Antibody recognition of the transcriptional regulator YjiE

Target, HTH-type regulator YjiE from Pseudomonadota: MNFSWLDDFLALDSTGNFSRAAEMRHMTQPAFGRRIKSLEEWIGTELFDRSTHPIRLTVAGEWFRTTATELLEQIAKVPGEARRIAQATSSSLPFAATHALSFTFLPGWLQKFDALTTGGT

Starting antibody Fv: VH: EVQLVESGGGLVQPGGSLRLSCAASGFTSSNDTIHWVRQAPGKGLEWVASIYPSDGDSYYADSVKGRFTISADTSKNTAYLQMNSLRAEDTAVYYCARYHLTVEQYGLRLHGYWGQGTLVTVSS VL: DIQMTQSPSSLSASVGDRVTITCRASQSISLYLAWYQQKPGKAPKLLIYSAYSLQSGVPSRFSGSRSGTDFTLTISSLQPEDFATYYCQQNFLYGQLGTFGQGTKVEIK

Modelled complex:
């Protein structure tokens, strides 16, 4: 999975139009269409109903929109959660220090996940 | 700095017609949109119509379908709202807004500008 | 058209208060939700777009949140310049600017 496909999905979902979505994503319409098709192949089903104007989501597409939104919301929380854990471990909070040890692997996992979300150039 | 200037407001009798204009900076992207939003005295905001000036795709609120027509002339960088069969309930300040939508780092980004509004009064 | 139900219709608050305004969409609109501030005689001002994102120049005391079709605008510590009317709006699904909530007037107590 390429996380830049989430931006492609949002562009097509918000515009309902391949030409406008391709322009928003700074590529040709055929190139954009192939990226959407690659996302759909990775998912294993079509996410967009191309028979309508504007183009609309399939039932699977509606599920994916919800899932992608929740994933992006969790990604948006990552810097704040990591900072709060670091502050708790740096202050005199014995209970919080115990819980922070339970999350010692999070910085590495979060950095790895962040690299995946920013790698699409 | 983008400037939006509405014009064409005024007093008109019920059943009459009026054309509003919104002069804007150039329309350079297929994702540029122009919108009309109105506000009756002492009331809330009501979306009226939207257009993509690049190809003329347009959308209307149910309250104005069949009576109002939004259009754009990209050579003049101007959008229009033709209002026909006006009613007393169409009395409002009409705002023009221009938006540009982008996708940036897994999110939508909205760049928007609003005019100061033009008053339309529909009264005998 | 999607219906946006906003509550409360008005509230009275003092400087320094935490203010919460809610908005419910009649169907799923994902993150396609904006919050606006309007002062008398002025055009609306965009505060928050995509449910969470602060527009440039908007103070950090403003924040947005979402739970399904329920959206919340929070002002963490009300300032004198925040007495205004606030609107939610569904925006930019299929090129439409979408419907507004009916507004919430925030008044000086």
């Amino acid at each position: 999975m390429n996380f830049s496909w989430l931006d492609d999905f949002l562009a097509l979902d918000s515009t309902g139009n391949f030409s406008r979505a391709a322009e928003m994503r700074h590529m040709t319409q055929p190139a954009f269409g192939r990226r959407i098709k690659s996302l759909e192949e990775w998912i294993g089903t079509e996410l967009f109903d191309r028979s309508t104007h504007p183009i609309r989501l399939t039932v699977a597409g509606e599920w994916f929109r919800t899932t992608a939104t929740e994933l992006l919301e969790q990604i948006a929380k990552v810097p704040g959660e990591a900072r709060r854990i670091a502050q708790a471990t740096s202050s005199s909070l014995p209970f919080a220090a115990t819980h922070a040890l339970s999350f010692t692997f999070l910085p590495g996992w979060l950095q790895k996940f962040d690299a995946l979300t920013t790698g699409g150039t | 700095e983008v400037q939006l200037v509405e014009s064409g407001g005024g007093l008109v009798q019920p059943g009459g017609s009026l054309r509003l204009s919104c002069a804007a900076s150039g329309f350079t992207s297929s994702n540029d949109t122009i919108h009309w939003v109105r506000q009756a005295p002492g009331k809330g905001l009501e979306w009226v119509a939207s257009i993509y000036p690049s190809d003329g795709d347009s959308y209307y609120a149910d309250s104005v379908k069949g009576r109002f027509t939004i259009s754009a002339d990209t050579s003049k960088n101007t959008a229009y709202l033709q209002m026909n069969s006006l009613r007393a309930e169409d009395t409002a300040v009409y705002y023009c807004a221009r938006y540009h939508l982008t996708v940036e780092q897994y999110g939508l980004r909205l760049h928007g500008y609003w005019g100061q509004g033009t008053l339309v009064t529909v009264s005998s | 058209d999607i219906q946006m139900t906003q509550s409360p219709s008005s509230l009275s608050a003092s400087v320094g208060d935490r203010v919460t305004i809610t908005c419910r969409a009649s169907q799923s609109i994902s993150l396609y939700l904006a919050w606006y501030q309007q002062k008398p005689g002025k055009a609306p001002k965009l505060l928050i777009y995509s449910a969470y994102s602060l527009q440039s120049g908007v103070p950090s005391r403003f924040s947005g949140s979402r739970s399904g079709t329920d959206f919340t605008l929070t002002i963490s510590s009300l300032q004198p310049e925040d007495f205004a009317t606030y609107y939610c709006q569904q925006n930019f699904l299929y090129g439409q600017l979408g419907t507004f909530g009916q507004g919430t007037k925030v008044e000086i107590k």

The site is mostly helical. It combines nonpolar residues (F3, L10, A11, M24, L72) with charged ones (D7, D13, R20, E23, R65) and a loop around P54. Antibody residues are marked HC (heavy chain) or LC (light chain) and numbered sequentially along each chain; unmarked residues belong to the target.

Every structure here is computed, and every binding outcome is inferred from those models rather than measured. Each variant is made from the incumbent, the best design so far, and its mutations are kept only if it takes the incumbent's place.

1. HC S30->K + HC Q105->F leaves predicted affinity essentially unchanged. In CDR-H1, lysine trades serine's hydrogen bond to E23 for a salt bridge, apparently an even exchange. In CDR-H3, phenylalanine only grazes D7, as glutamine did. The starting design remains the incumbent.

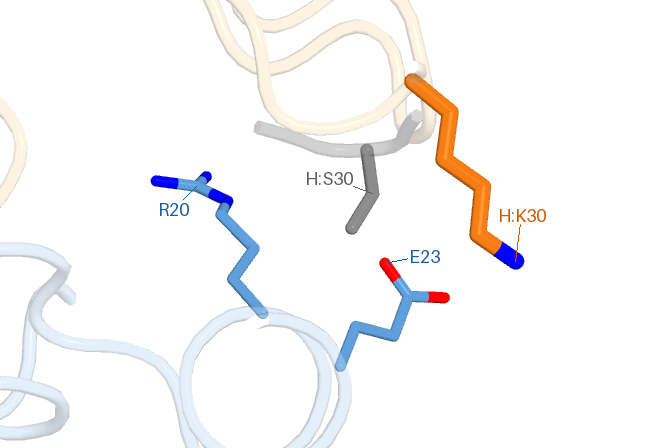
HC S30->K near R20 and E23, with the old side chain gray, the new one orange and target residues blue. Throughout, dashed lines are the polar contacts of just the one model drawn; the discussion ignores those that don't recur across predictions.

2. HC Y52->F + HC D55->S + HC Y106->D underperforms severely in silico and cannot be placed reliably. In the incumbent's CDR-H2, HC Y52 lies against R20 and HC D55 pairs with its charge, which serine cannot do. HC Y106 covers F3, D7 and L72, so aspartate would remove an aromatic surface and bring negative charge toward D7. Either loss could contribute.

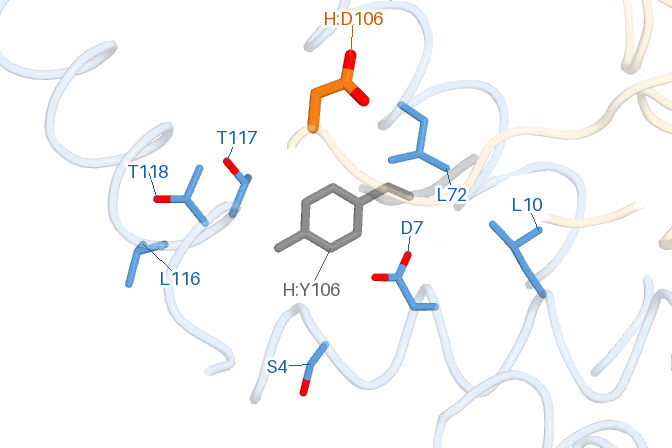
HC Y106->D, overlaid on the earlier pose, with D7, L10 and L72.

3. With HC L101->Y + HC V103->H, predicted affinity is far lower, and no dependable complex emerges. Both original CDR-H3 residues touch M24, and the valine also meets D7, L10 and A11. Larger, more polar rings probably fit this mostly nonpolar patch poorly.

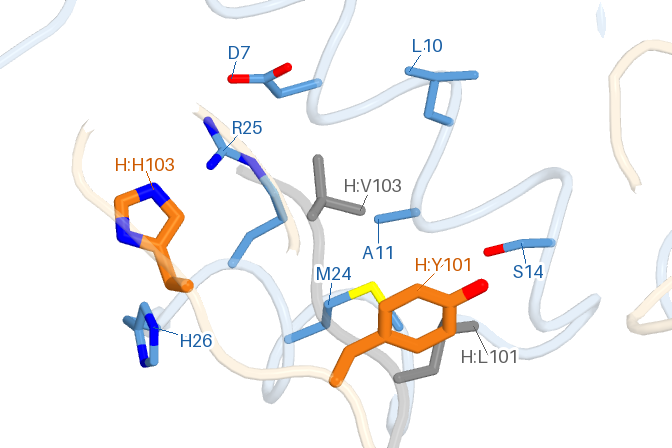
HC V103->H and HC L101->Y, overlaid on the earlier pose, with L10, A11 and M24.

4. HC L101->W + LC Y32->D sharply decreases predicted affinity, leaving the binding mode unresolved. Tryptophan may be too bulky for leucine's place against M24. In CDR-L1, the tyrosine rests against D13 and hydrogen-bonds to it, whereas an aspartate would be expected to repel it.

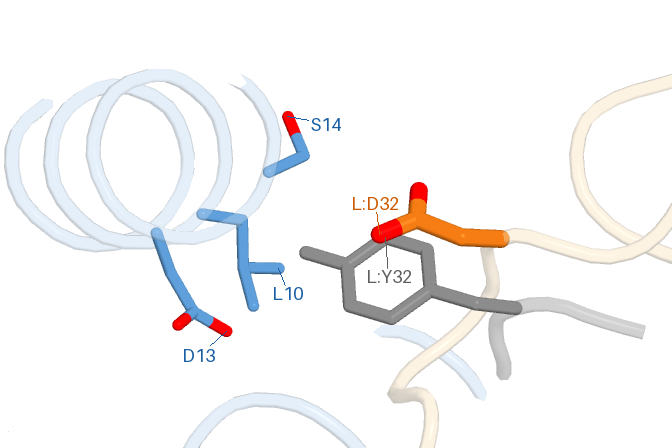
LC Y32->D near L10, D13 and S14.

5. HC Y52->E + HC L108->P underperforms by a wide margin in silico, with no trustworthy placement. Glutamate could complement R20 in charge, but lacks the flat ring that lies against it. Proline replaces a leucine touching S14 and restricts the backbone, which may distort CDR-H3.

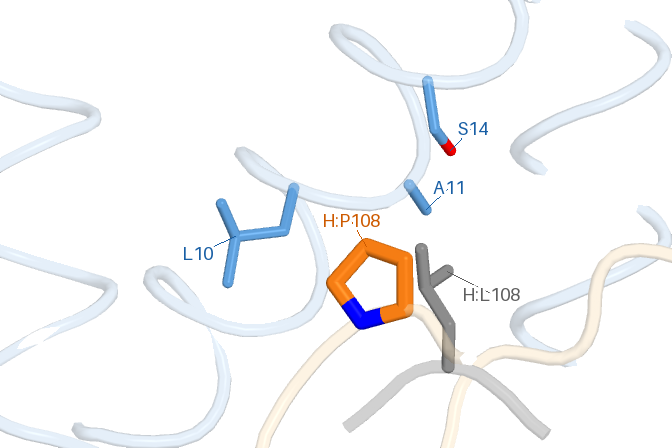
HC L108->P near L10, A11 and S14.

6. Predicted affinity is much lower for HC Y106->T + LC F92->S, whose orientation on the target is uncertain. Threonine is probably too short to span F3, D7 and L72. The CDR-L3 phenylalanine only brushes S14, which makes the HC mutation the likelier cause, although the phenylalanine could also support its own loop.

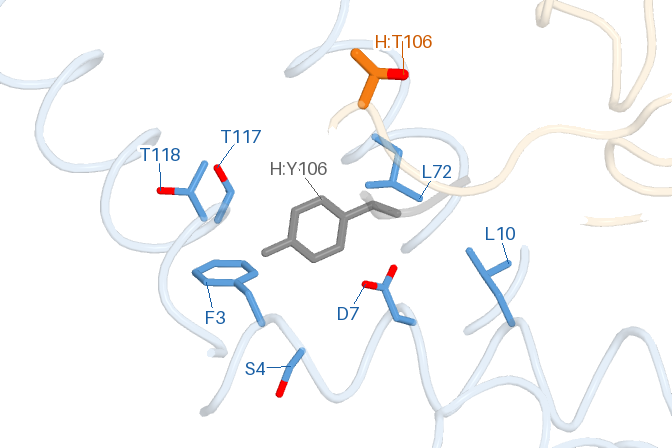
HC Y106->T, overlaid on the earlier pose, with F3, D7 and L72.

7. HC L108->I + HC H111->D outperforms the starting design in silico and becomes the incumbent. Isoleucine keeps the S14 contact and reaches L10, which HC V103 relinquishes, while HC N31 gains contact with R20. Neither residue at HC 111 consistently touches the target. Nonpolar repacking may help, but an indirect effect of the aspartate is also possible.

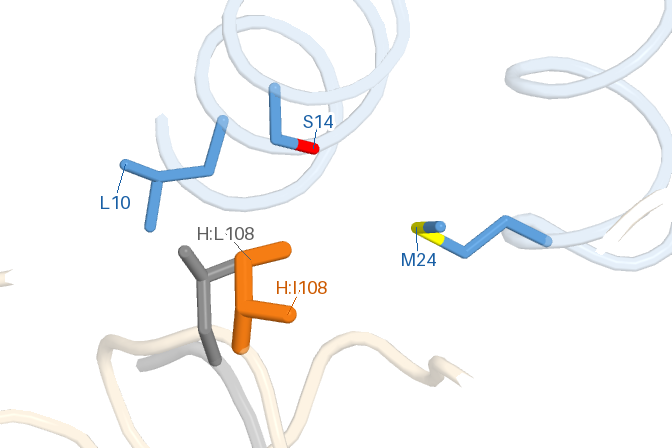
HC L108->I near L10, S14 and M24.

8. For HC Y52->D + LC F92->V + LC Y94->F, predicted affinity decreases steeply and the model finds no convincing arrangement. The incumbent sets HC Y52 against R20, LC F92 against R65, and LC Y94 against G16 and P54. The variant removes the first two rings and the hydroxyl of the third. As in variant 5, an acid at HC 52 brings no evident benefit, though its effect is not isolated.

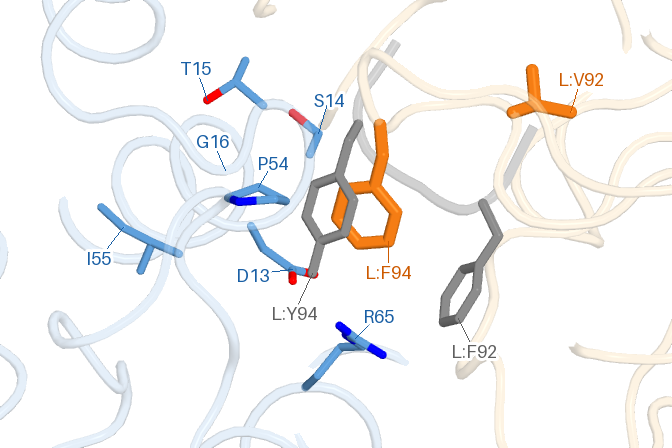
LC Y94->F and LC F92->V near G16, P54 and R65.

9. HC N31->E + LC Y52->K has far lower predicted affinity and no well-defined pose. The asparagine hydrogen-bonds to the R20 backbone and touches M24; glutamate is longer, lacks the amide donor and could repel nearby E23. The CDR-L2 tyrosine both contacts and hydrogen-bonds to E73. Lysine offers the complementary charge, but that does not rescue this combination.

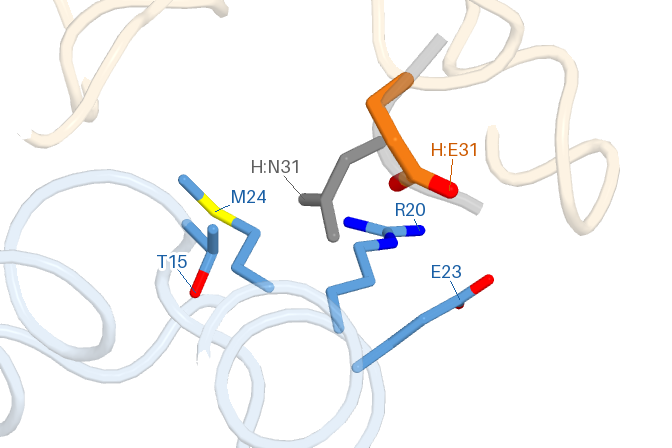
HC N31->E near R20, E23 and M24.

10. HC S30->A + LC G95->F underperforms in silico. Alanine still touches E23 but loses serine's side-chain and backbone hydrogen bonds to it. Phenylalanine finds no lasting partner where CDR-L3 glycine skimmed S14. The antibody also moves, separating HC N31 from R20 and HC I108 from S14. Together with variant 1, this suggests that HC 30 benefits from a polar interaction with E23.

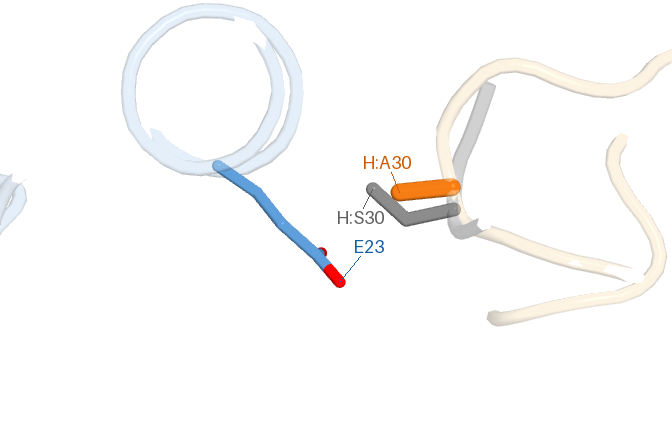
HC S30->A beside E23, with the earlier binder overlaid on the new pose.

11. Predicted affinity increases with HC Q105->S + HC G107->Q + LC S30->G, and all three mutations enter the incumbent. The new residues only graze the target, and the CDR-L1 glycine even gives up a hydrogen bond to T69. Their own contacts do not explain the gain. It may come from neighbors settling closer: HC V103 against L10, HC Y106 against D7 and LC Y32 against S14.

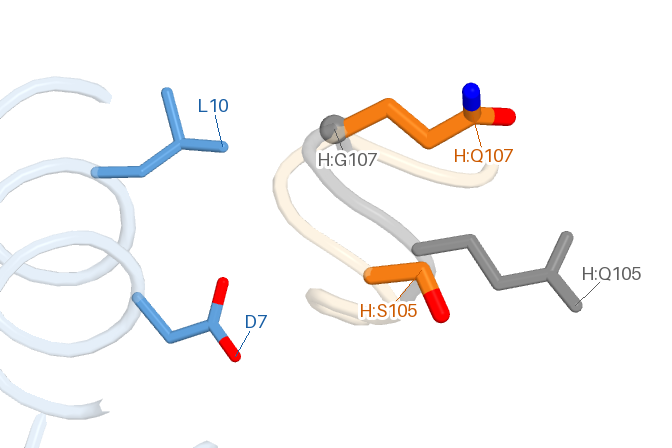
HC Q105->S and HC G107->Q near D7 and L10.

12. HC Y59->K + LC L93->Y greatly underperforms in silico. Lysine abandons the CDR-H2 tyrosine's contact with P54. The new CDR-L3 tyrosine, replacing a marginally engaged leucine, reaches that proline instead. Meanwhile HC N31 releases R20 and HC S30 loses its backbone hydrogen bond to E23. Covering P54 from another loop may unsettle the wider interface.

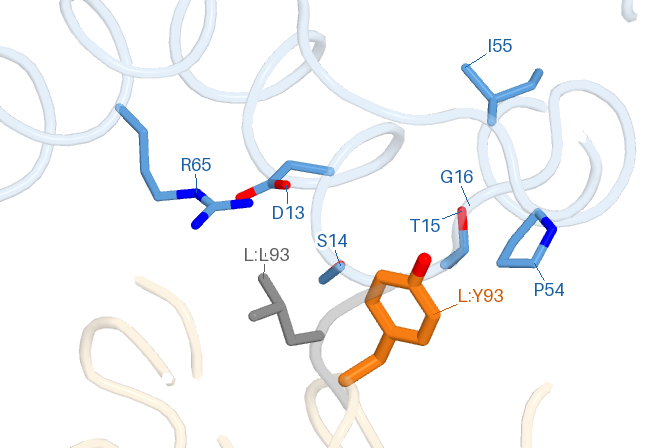
LC L93->Y near D13, S14, P54 and R65.

13. With HC V103->D + HC Y106->H, predicted affinity is lower. Aspartate forms a salt bridge with R25, but sits near the like charge of D7 and forfeits valine's contacts with L10, A11 and M24. Histidine retains L6, L72 and the backbone bond to D7, adding F3 and another hydrogen bond to D7. CDR-H1 also loosens. The new polar interactions apparently fail to repay these losses.

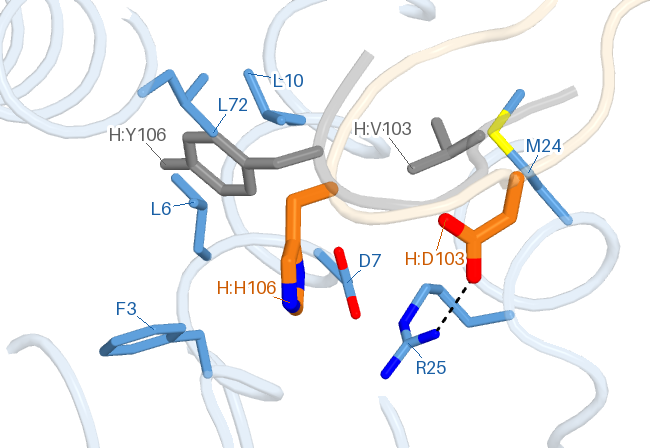
HC Y106->H and HC V103->D near L6, D7, M24 and R25.

14. HC Y106->H + LC L93->K likewise decreases predicted affinity. Histidine makes the same contacts as in variant 13. Lysine, more engaged than leucine, pairs with D13 but approaches positively charged R65. Its neighbors suffer: LC Y94 loses hydrogen bonds to R65 and the D13 backbone, and LC G95 loses its backbone bond to S14. That disruption is a plausible cause, though histidine may share responsibility.

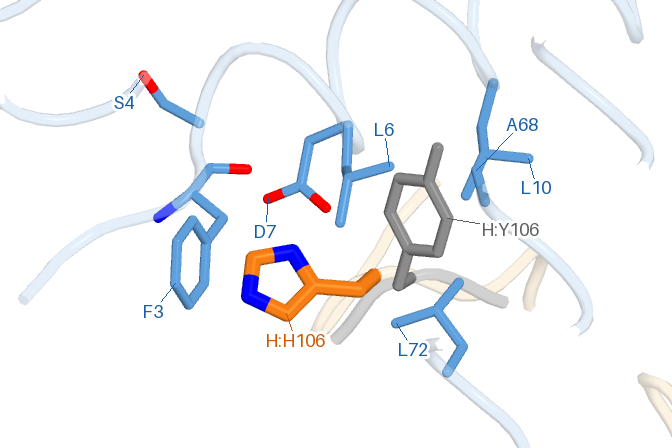
HC Y106->H near F3, L6, D7 and L72.

15. HC S29->Q + HC D55->Y + LC Y94->L shows a large drop in predicted affinity and cannot be positioned with confidence. The mutations alter a hydrogen-bond partner of E23 and remove a salt bridge to R20. In the incumbent, LC Y94 also lies along P54, R56 and L57 and hydrogen-bonds to R65 and the L57 backbone. Leucine has neither its reach nor its hydroxyl.

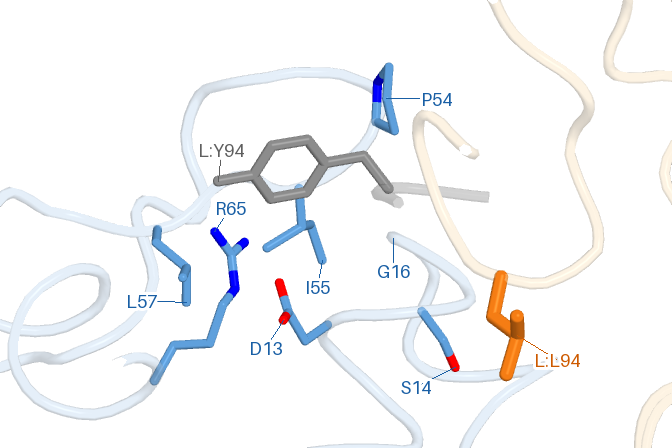
LC Y94->L, overlaid on the earlier pose, with P54, L57 and R65.

16. HC V103->L + HC S105->A + HC I108->L has higher predicted affinity and replaces the incumbent. Each new residue keeps its predecessor's partners, but the larger leucine at HC 103 may fill the space among D7, L10, A11 and M24 better. HC Y106 exchanges L72 for I75, and LC L31 gains L72 and E73. The return to leucine at HC 108 suggests that isoleucine is not essential there.

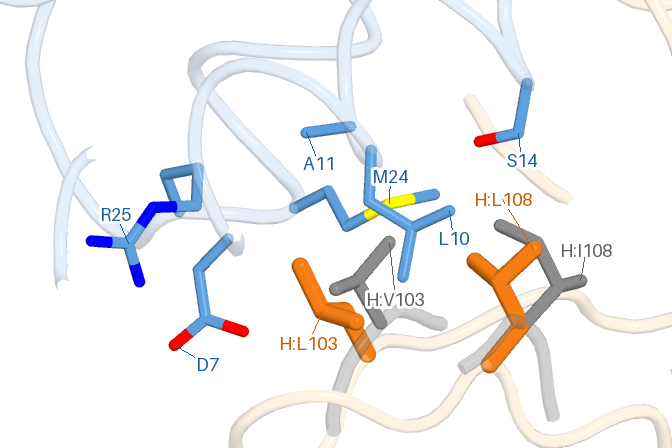
HC V103->L and HC I108->L near L10, A11, S14 and M24, with the earlier binder overlaid on the new pose.

17. HC L103->P + HC A105->E + HC Y106->L underperforms heavily in silico. Proline retains only M24, and glutamate moves from the edge of D7 to the target's P107. Leucine keeps the backbone bond to D7 and touches L72, but loses F3, L6 and I75. CDR-H3 appears to slip from its seat, with HC L108 leaving S14 for M24.

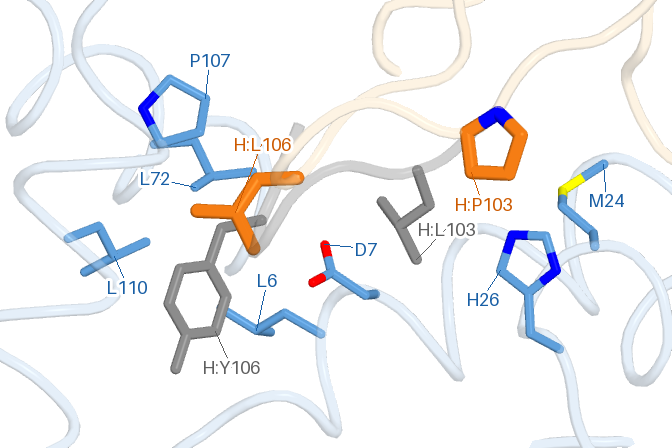
HC Y106->L and HC L103->P near L6, D7, M24 and L72.

Variant 16 is the best design overall, with a confidently modelled interface and much higher predicted affinity than the start. Its net mutations are HC V103->L + HC Q105->A + HC G107->Q + HC H111->D + LC S30->G.

Final sequence: VH: EVQLVESGGGLVQPGGSLRLSCAASGFTSSNDTIHWVRQAPGKGLEWVASIYPSDGDSYYADSVKGRFTISADTSKNTAYLQMNSLRAEDTAVYYCARYHLTLEAYQLRLDGYWGQGTLVTVSS VL: DIQMTQSPSSLSASVGDRVTITCRASQSIGLYLAWYQQKPGKAPKLLIYSAYSLQSGVPSRFSGSRSGTDFTLTISSLQPEDFATYYCQQNFLYGQLGTFGQGTKVEIK

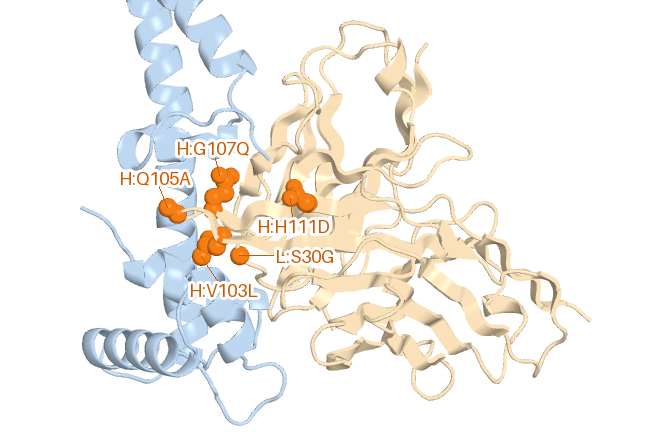
The final complex, with the target pale blue, the antibody pale orange and side chains that differ from the start as orange spheres.

Because mutations always come in groups, preferences at single positions remain inferences. At the center, the predictions favor aliphatic CDR-H3 side chains: leucines at HC 101, 103 and 108 cover L10, A11, S14 and M24. Beside them, tyrosine at HC 106 spans F3, L6, D7 and I75, while a small residue suffices at HC 105.

Around this core, the models favor polar partners and tyrosines. R20 is held by HC N31, HC Y52, HC D55 and HC D57, and E23 by HC S29 and HC S30. LC Y32 engages D13, while LC Y52 and LC R66 engage E73. HC Y59 and LC Y94 meet the P54 loop, and the backbones of LC Y94 and LC G95 pair with those of D13 and S14.

The predictions argue against charge or bulky rings in the aliphatic core, proline at HC 103 or 108, acids facing D7 or D13, and replacement of the contacting tyrosines. They favor a closer fit that preserves the existing hydrogen bonds over new salt bridges gained at the expense of neighboring contacts.